User: A methionine at the very start of the chain marks this site on the Halobacterial output domain-containing protein from Halobacteriales. The binder is an antibody Fv.

Target: MYEYELDDDEPPSEGIPMVVAAVEDCSLTEMTQLGKRIDPDALNRLLEEAPDDEMRVRFRYSGYGVSVTCDEVRVDEAPADFP

Starting binder: VH: QVQLKESGPGLVQPSQTLSLTCTVSGFSLTSAAINWVRQATGRGLEWMGGVRAKGRIKYNSALKSRLTITRDTSKSQVFLKMHSLQSEDTATYYCARVPNEIIPTIIGMDAWGQGTTVTVSS VL: DIQMTQSPASLSASLGETVTIECRASEDIEGYLAWYQQKPGKSPQLLIYNANSLFTGVPSRFSGSGSGTQYSLKINSLQSEDVASYFCQHNDRYPWTFGGGTKLELK

Structure prediction before any mutation:
């Protein structure tokens, strides 16, 4: 399991590929674009505008389970029940 | 060596404000989160809140209305203030570290202070 | 808030036995669970993080397992220095919460 703390003004959609690239030890240019898995603008808006600040979005990306909030990105190699 | 040490008053009176200091060494506050956890005799462990490596503050909602956590990274210190103390606030107060690194992340409190006991007189 | 329920509350076992402590979360915590050991008069110490990862310096007779809402701490070949209280804790989301603890004693 890996966790990356987002900066206050860092969009979640930018943090996700960075964490996964670090986990795979590869460059960002070698990564599948996030937009092929989830709409990055919609993701950022959802997390930024969530009324309870406790929203967590889970999905698969580049063979990993990704779990993201406005505070952090978590990456797990063995996602159980991600949509 | 990674170390954390809590300091503050041992005895306080009801309705007063508690002020505690966590002094750390062996790491930078910008590379780790610091959390406050308290333990009352017979009531187990309660996470109170913390400050993340990038400075974001998180509070236990049960305590948020009377709790303030701040830090001074240049002094390697994290502060806890809690208002309106009651006898139920009698506990040992710990500060503890969660490392903030991308490499296999230890999502856990991997270093703890020795604790400071606070008694709220009845 | 996620409630963490530990069982048993207390446990007596003999040297060399294998013991298991259970921890149940009220919601799926996705393996974001830690185990702590607290010896009498001491601060808690991390044993297991991320459900099954052994913290540096912890003897290999300790192991963690589980997923979803059900987790376990296992101590093989119990030693006298294992007399302590044990706590599970989730860190899936705020607030972080602990189980009620399990006090382990020697018979």

How do they meet?

Reply: All structures and binding effects here are computed predictions, not measurements. Numbering is sequential along each chain; binder residues carry HC (heavy chain) or LC (light chain), and unprefixed residues are the target's. CDR-H2 faces acidic E3, E5, D7, D8, D71 and E72. CDR-H3 lies along M1 to Y4, while the light chain meets M1, R56, R58 and R74.

User: LC R93, in CDR-L3, has no stable target contact. Is it true that LC R93W would leave binding unaffected?

Reply: Yes, essentially unaffected in the prediction. Tryptophan rests against R56, apparently adding little. The starting design remains the incumbent.

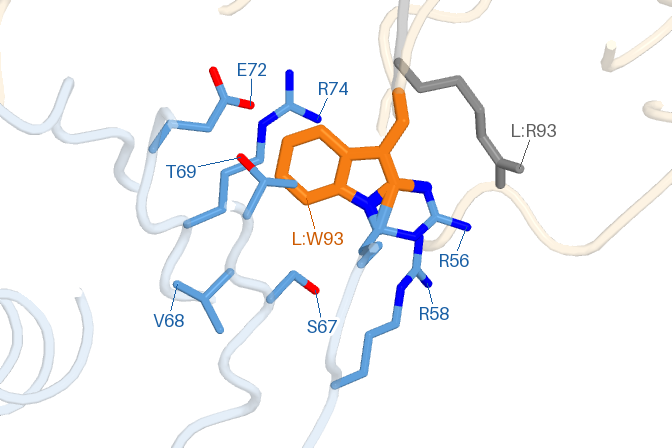
LC R93W near target R56 and R58, with the old side chain gray, the new orange and target residues blue. Here and below, any dashes link polar atoms that lie close in one sampled model; the description keeps to bonds found in a majority of the models.

User: In CDR-L1, LC E30 lies against R58; in CDR-L3, LC Y94 grazes E54. Would LC E30F with LC Y94R make a stronger or weaker candidate?

Reply: Much stronger, the prediction suggests, and it becomes the incumbent. Phenylalanine lies against R58, and arginine forms salt bridges with D53 and D71. Either replacement could be responsible.

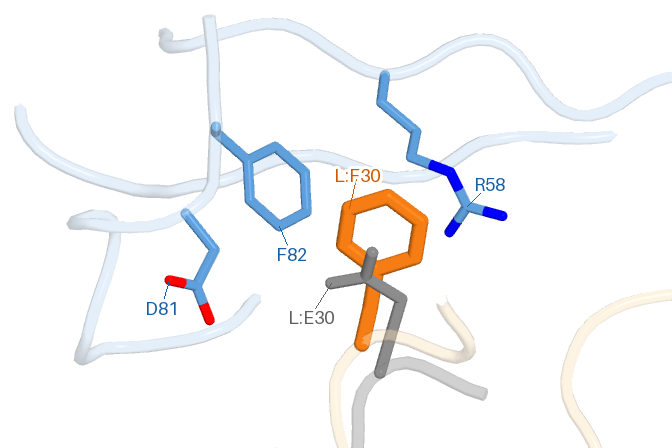
LC E30F beside target R58, D81 and F82.

User: Is binding lower or higher after LC R94Y, reverting the arginine that bridges D53 and D71?

Reply: Neither; predicted binding is essentially the same, although tyrosine finds no lasting contact. LC F30 therefore seems to supply most of the earlier gain, perhaps because an aromatic face suits R58's flat guanidinium group. The incumbent keeps LC R94.

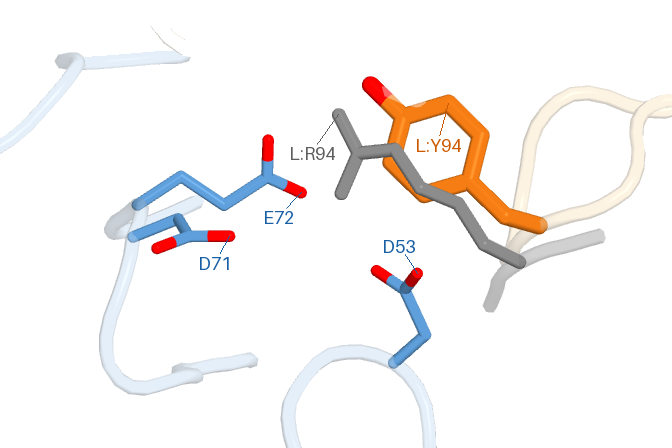
LC R94Y near target D53, D71 and E72.

User: HC A53 brushes E5. HC T105 contacts Y2 and E3 and hydrogen-bonds to the M1 and E3 backbones. What's the effect of HC A53H with HC T105Y?

Reply: Negative, by prediction, so neither stays. Histidine gains a hydrogen bond to E5, but tyrosine loses the one to E3's backbone. That loss may matter, though the pair cannot separate blame.

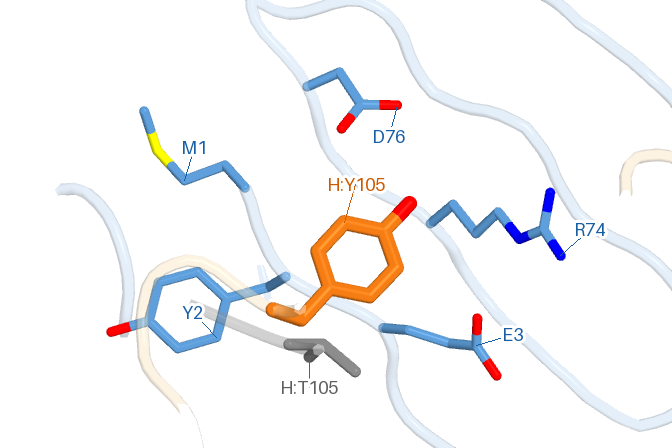
HC T105Y beside target M1, Y2 and E3.

User: LC R93 now sits near the like-charged R58. Is it true that LC R93Q would leave binding unaffected?

Reply: No, predicted binding rises, giving a new incumbent. Glutamine only skims E54 and R56, while LC R94 gains a backbone hydrogen bond to E54. Relieved repulsion is plausible; that repulsion was not evident when tryptophan was tried.

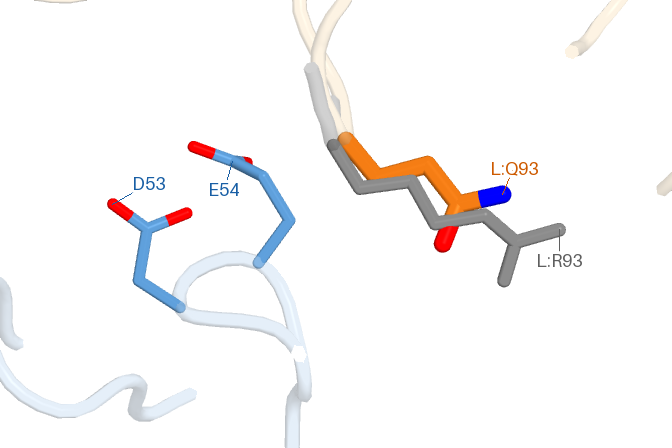
LC R93Q near target D53 and E54.

User: LC R94 now holds E54 by a salt bridge and that backbone bond. Would LC R94Y be a stronger or weaker candidate here?

Reply: Weaker, it seems from the model. Tyrosine touches E54 but makes neither bond. With LC Q93 alongside, the arginine apparently matters more, so it stays.

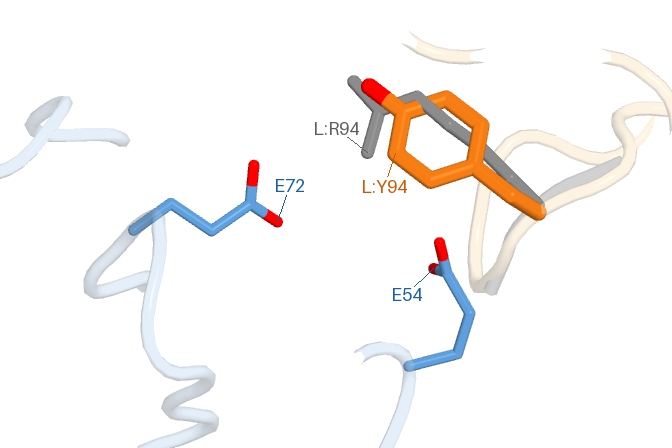
LC R94Y beside target E54 and E72.

User: Is binding lower or higher after LC R94H, replacing that same partner of E54?

Reply: Lower, as predicted. Histidine keeps the backbone bond and adds another hydrogen bond to E54, yet lacks the salt bridge. Being mostly uncharged, it probably cannot substitute for arginine.

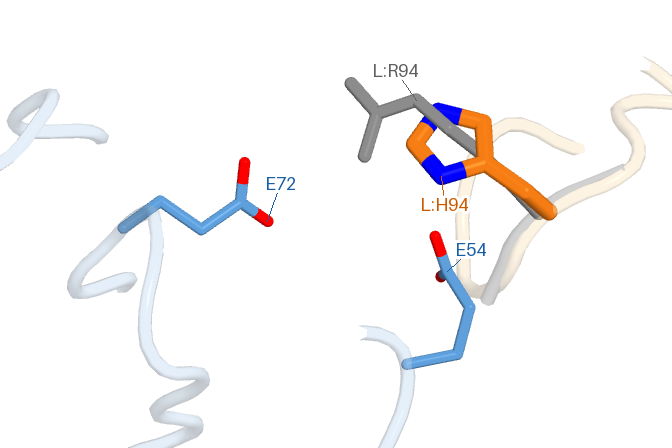
LC R94H beside target E54 and E72.

User: HC K58 forms salt bridges with D53, E54 and D71; LC G31 grazes M1. What's the effect of HC K58L with LC G31V?

Reply: Strongly negative in the prediction; both are discarded. Leucine makes no salt bridges, valine finds no stable contact, and LC R94 loses its bonds to E54. Stripping charge from this acidic cluster is a likely cause, although valine might also strain CDR-L1.

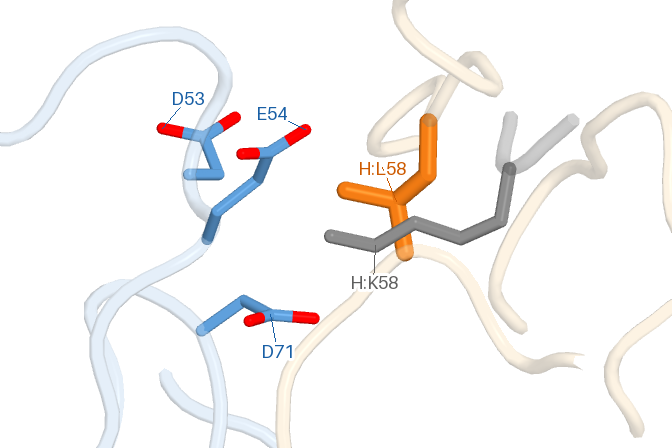
HC K58L near target D53, E54 and D71.

User: HC R56 pairs with E5 and D8, hydrogen-bonds to the L6 and D7 backbones, and touches D71. Is it true that HC R56Y would leave binding unaffected?

Reply: No, binding is expected to drop. Tyrosine hydrogen-bonds to D8 and the loop's backbone and touches E5 and D71, but the salt bridges vanish. This acidic loop seems to prefer a positive partner, so arginine stays.

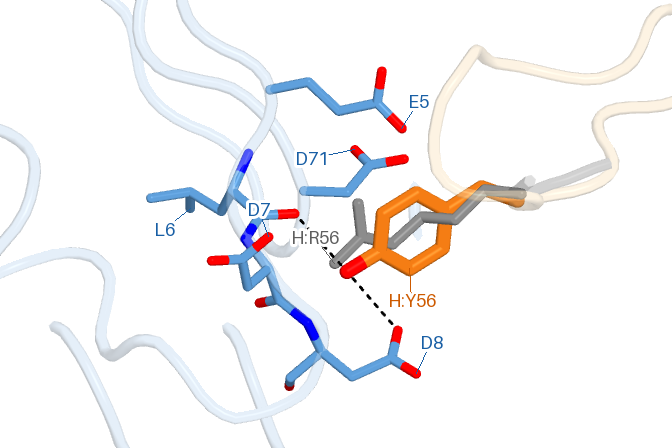
HC R56Y among target E5, L6, D7, D8 and D71.

User: HC I107, in CDR-H3, rests against M1 and R74. Would HC I107Y be a stronger or weaker candidate?

Reply: Neither; it seems equivalent in the model. Tyrosine keeps both contacts and reaches E3, so extra bulk appears tolerated but unrewarded. The incumbent stands.

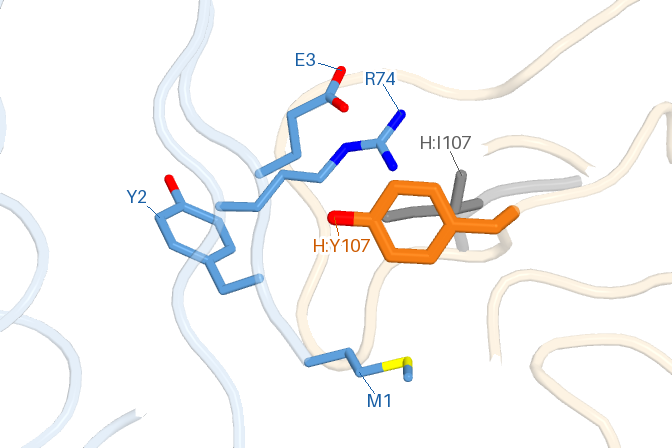
HC I107Y beside target M1, E3 and R74.

User: LC D28, in CDR-L1, lies near the like-charged D81. Is binding lower or higher after LC D28H?

Reply: Higher, by prediction, and this becomes the incumbent. Histidine rests against D81 and hydrogen-bonds to it, plausibly turning repulsion into attraction, even though HC T105 loses its backbone bond to M1.

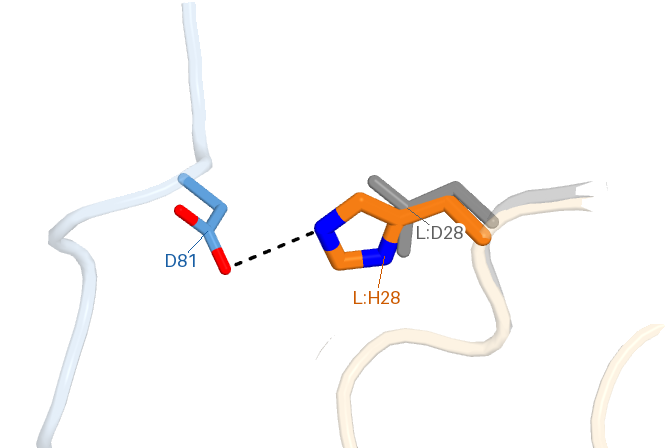
LC D28H beside target D81.

User: HC N100 skims E5, and LC R94 now bridges both E54 and E72. What's the effect of HC N100F with LC R94Y?

Reply: Strongly negative, as modelled, so neither stays. Phenylalanine contacts Y4 and E5, but tyrosine gives up both salt bridges, and HC R52 loses its bridge to D71. Lost charge pairing probably contributes; phenylalanine's share is unclear.

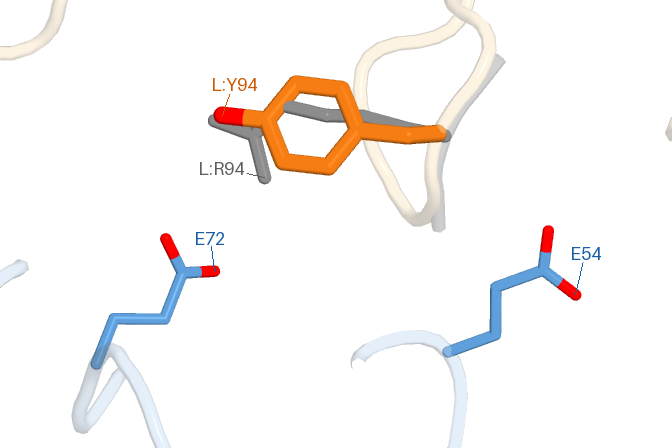
LC R94Y near target E54 and E72.

User: HC T105 still contacts Y2 and bonds to E3's backbone. Is it true that HC T105Y alone would leave binding unaffected?

Reply: No, computed binding drops. Tyrosine lies against M1 and Y2 without the E3 bond, and HC R52 loses its bridge to E5. The small threonine, which stays, probably fits this strand better.

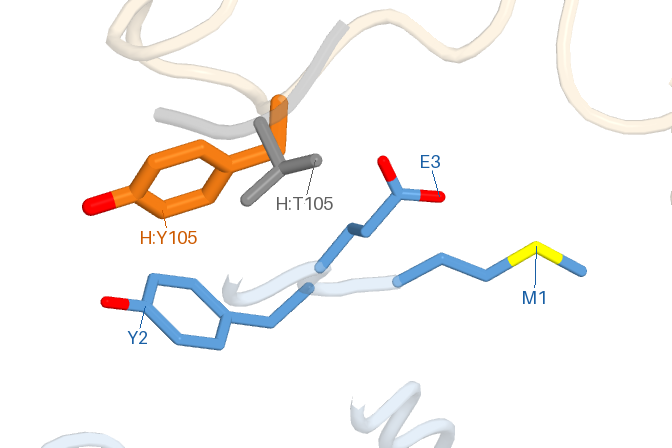
HC T105Y beside target M1, Y2 and E3.

User: Would LC R94Y alone, replacing the partner of E54 and E72, make a stronger or weaker candidate?

Reply: Weaker, the prediction suggests. Tyrosine merely brushes E54, and HC R52 again loses D71, so arginine may also steady neighbouring contacts. The decline is smaller than with HC N100F included, suggesting phenylalanine added to that loss.

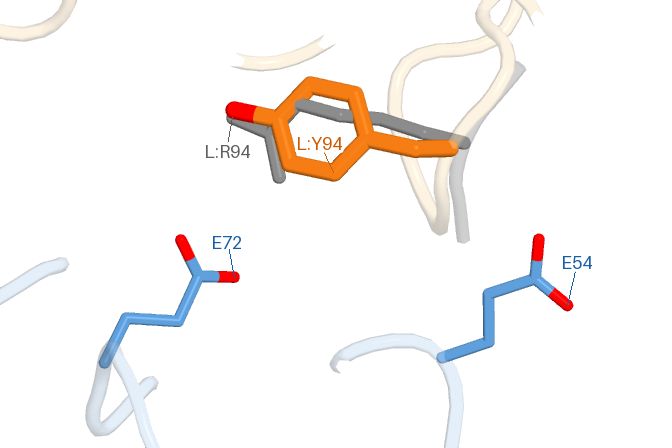
LC R94Y near target E54 and E72.

User: LC F30 nestles against R58, D81 and F82. Is binding lower or higher after LC F30N?

Reply: Lower, in the prediction. Asparagine makes only glancing contacts, and LC H28 loses its hold on D81. The broad ring probably fills this patch and supports its neighbour, so it stays.

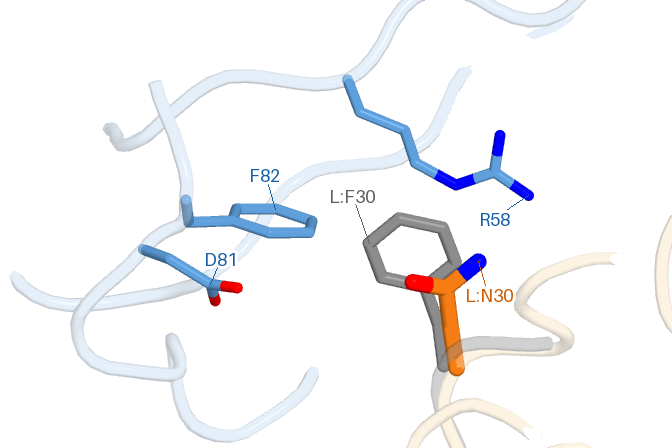
LC F30N near target R58, D81 and F82.

User: HC R56 still bridges E5 and D8, and LC F30 meets R58, D81 and F82. What's the effect of HC R56L with LC F30Y?

Reply: Negative, as computed. Tyrosine keeps phenylalanine's contacts, whereas leucine retains only D71. The missing arginine is the likelier cause, consistent with HC R56Y, but neither replacement is isolated.

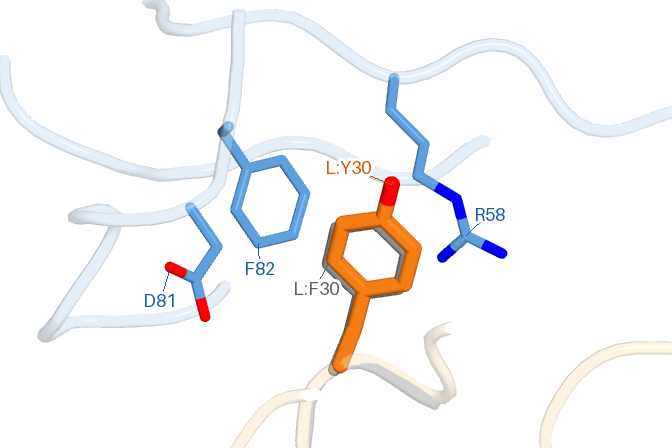
LC F30Y beside target R58, D81 and F82.

User: Which design is best overall?

Reply: The incumbent carrying LC D28H, LC E30F, LC R93Q and LC Y94R, with its heavy chain unchanged. It is predicted to bind far better than the start, with a confidently modelled interface.

Final binder: VH: QVQLKESGPGLVQPSQTLSLTCTVSGFSLTSAAINWVRQATGRGLEWMGGVRAKGRIKYNSALKSRLTITRDTSKSQVFLKMHSLQSEDTATYYCARVPNEIIPTIIGMDAWGQGTTVTVSS VL: DIQMTQSPASLSASLGETVTIECRASEHIFGYLAWYQQKPGKSPQLLIYNANSLFTGVPSRFSGSGSGTQYSLKINSLQSEDVASYFCQHNDQRPWTFGGGTKLELK

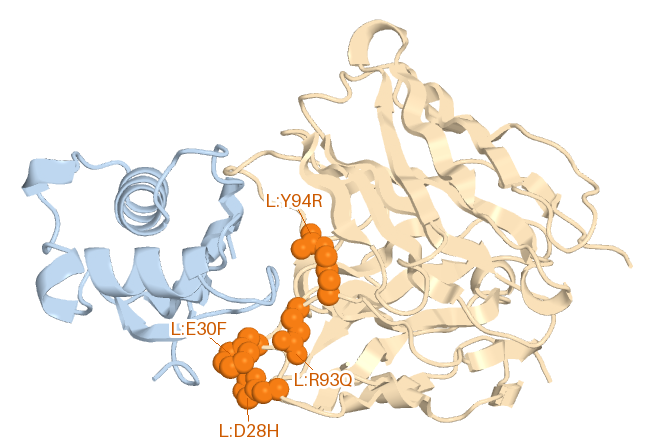
The final complex, with the target pale blue, the binder pale orange and changed side chains as orange spheres.

User: What does this target want from a binder?

Reply: The predictions favor positive side chains facing its acidic surface: HC R56 at E5 and D8, LC R94 at E54 and E72 once LC Q93 is present, and probably HC K58 at D53, E54 and D71. HC R52 and HC K54 add salt bridges, though neither is varied here.

They also favor an aromatic ring at LC 30 against R58, D81 and F82, histidine at LC 28 beside D81, neutral glutamine at LC 93, and small threonine at HC 105 bonding to E3's backbone.

They argue against like charges near R58 or D81, bulk at HC 105, and trading the salt bridges of HC R56 or LC R94 for neutral contacts, even hydrogen bonds.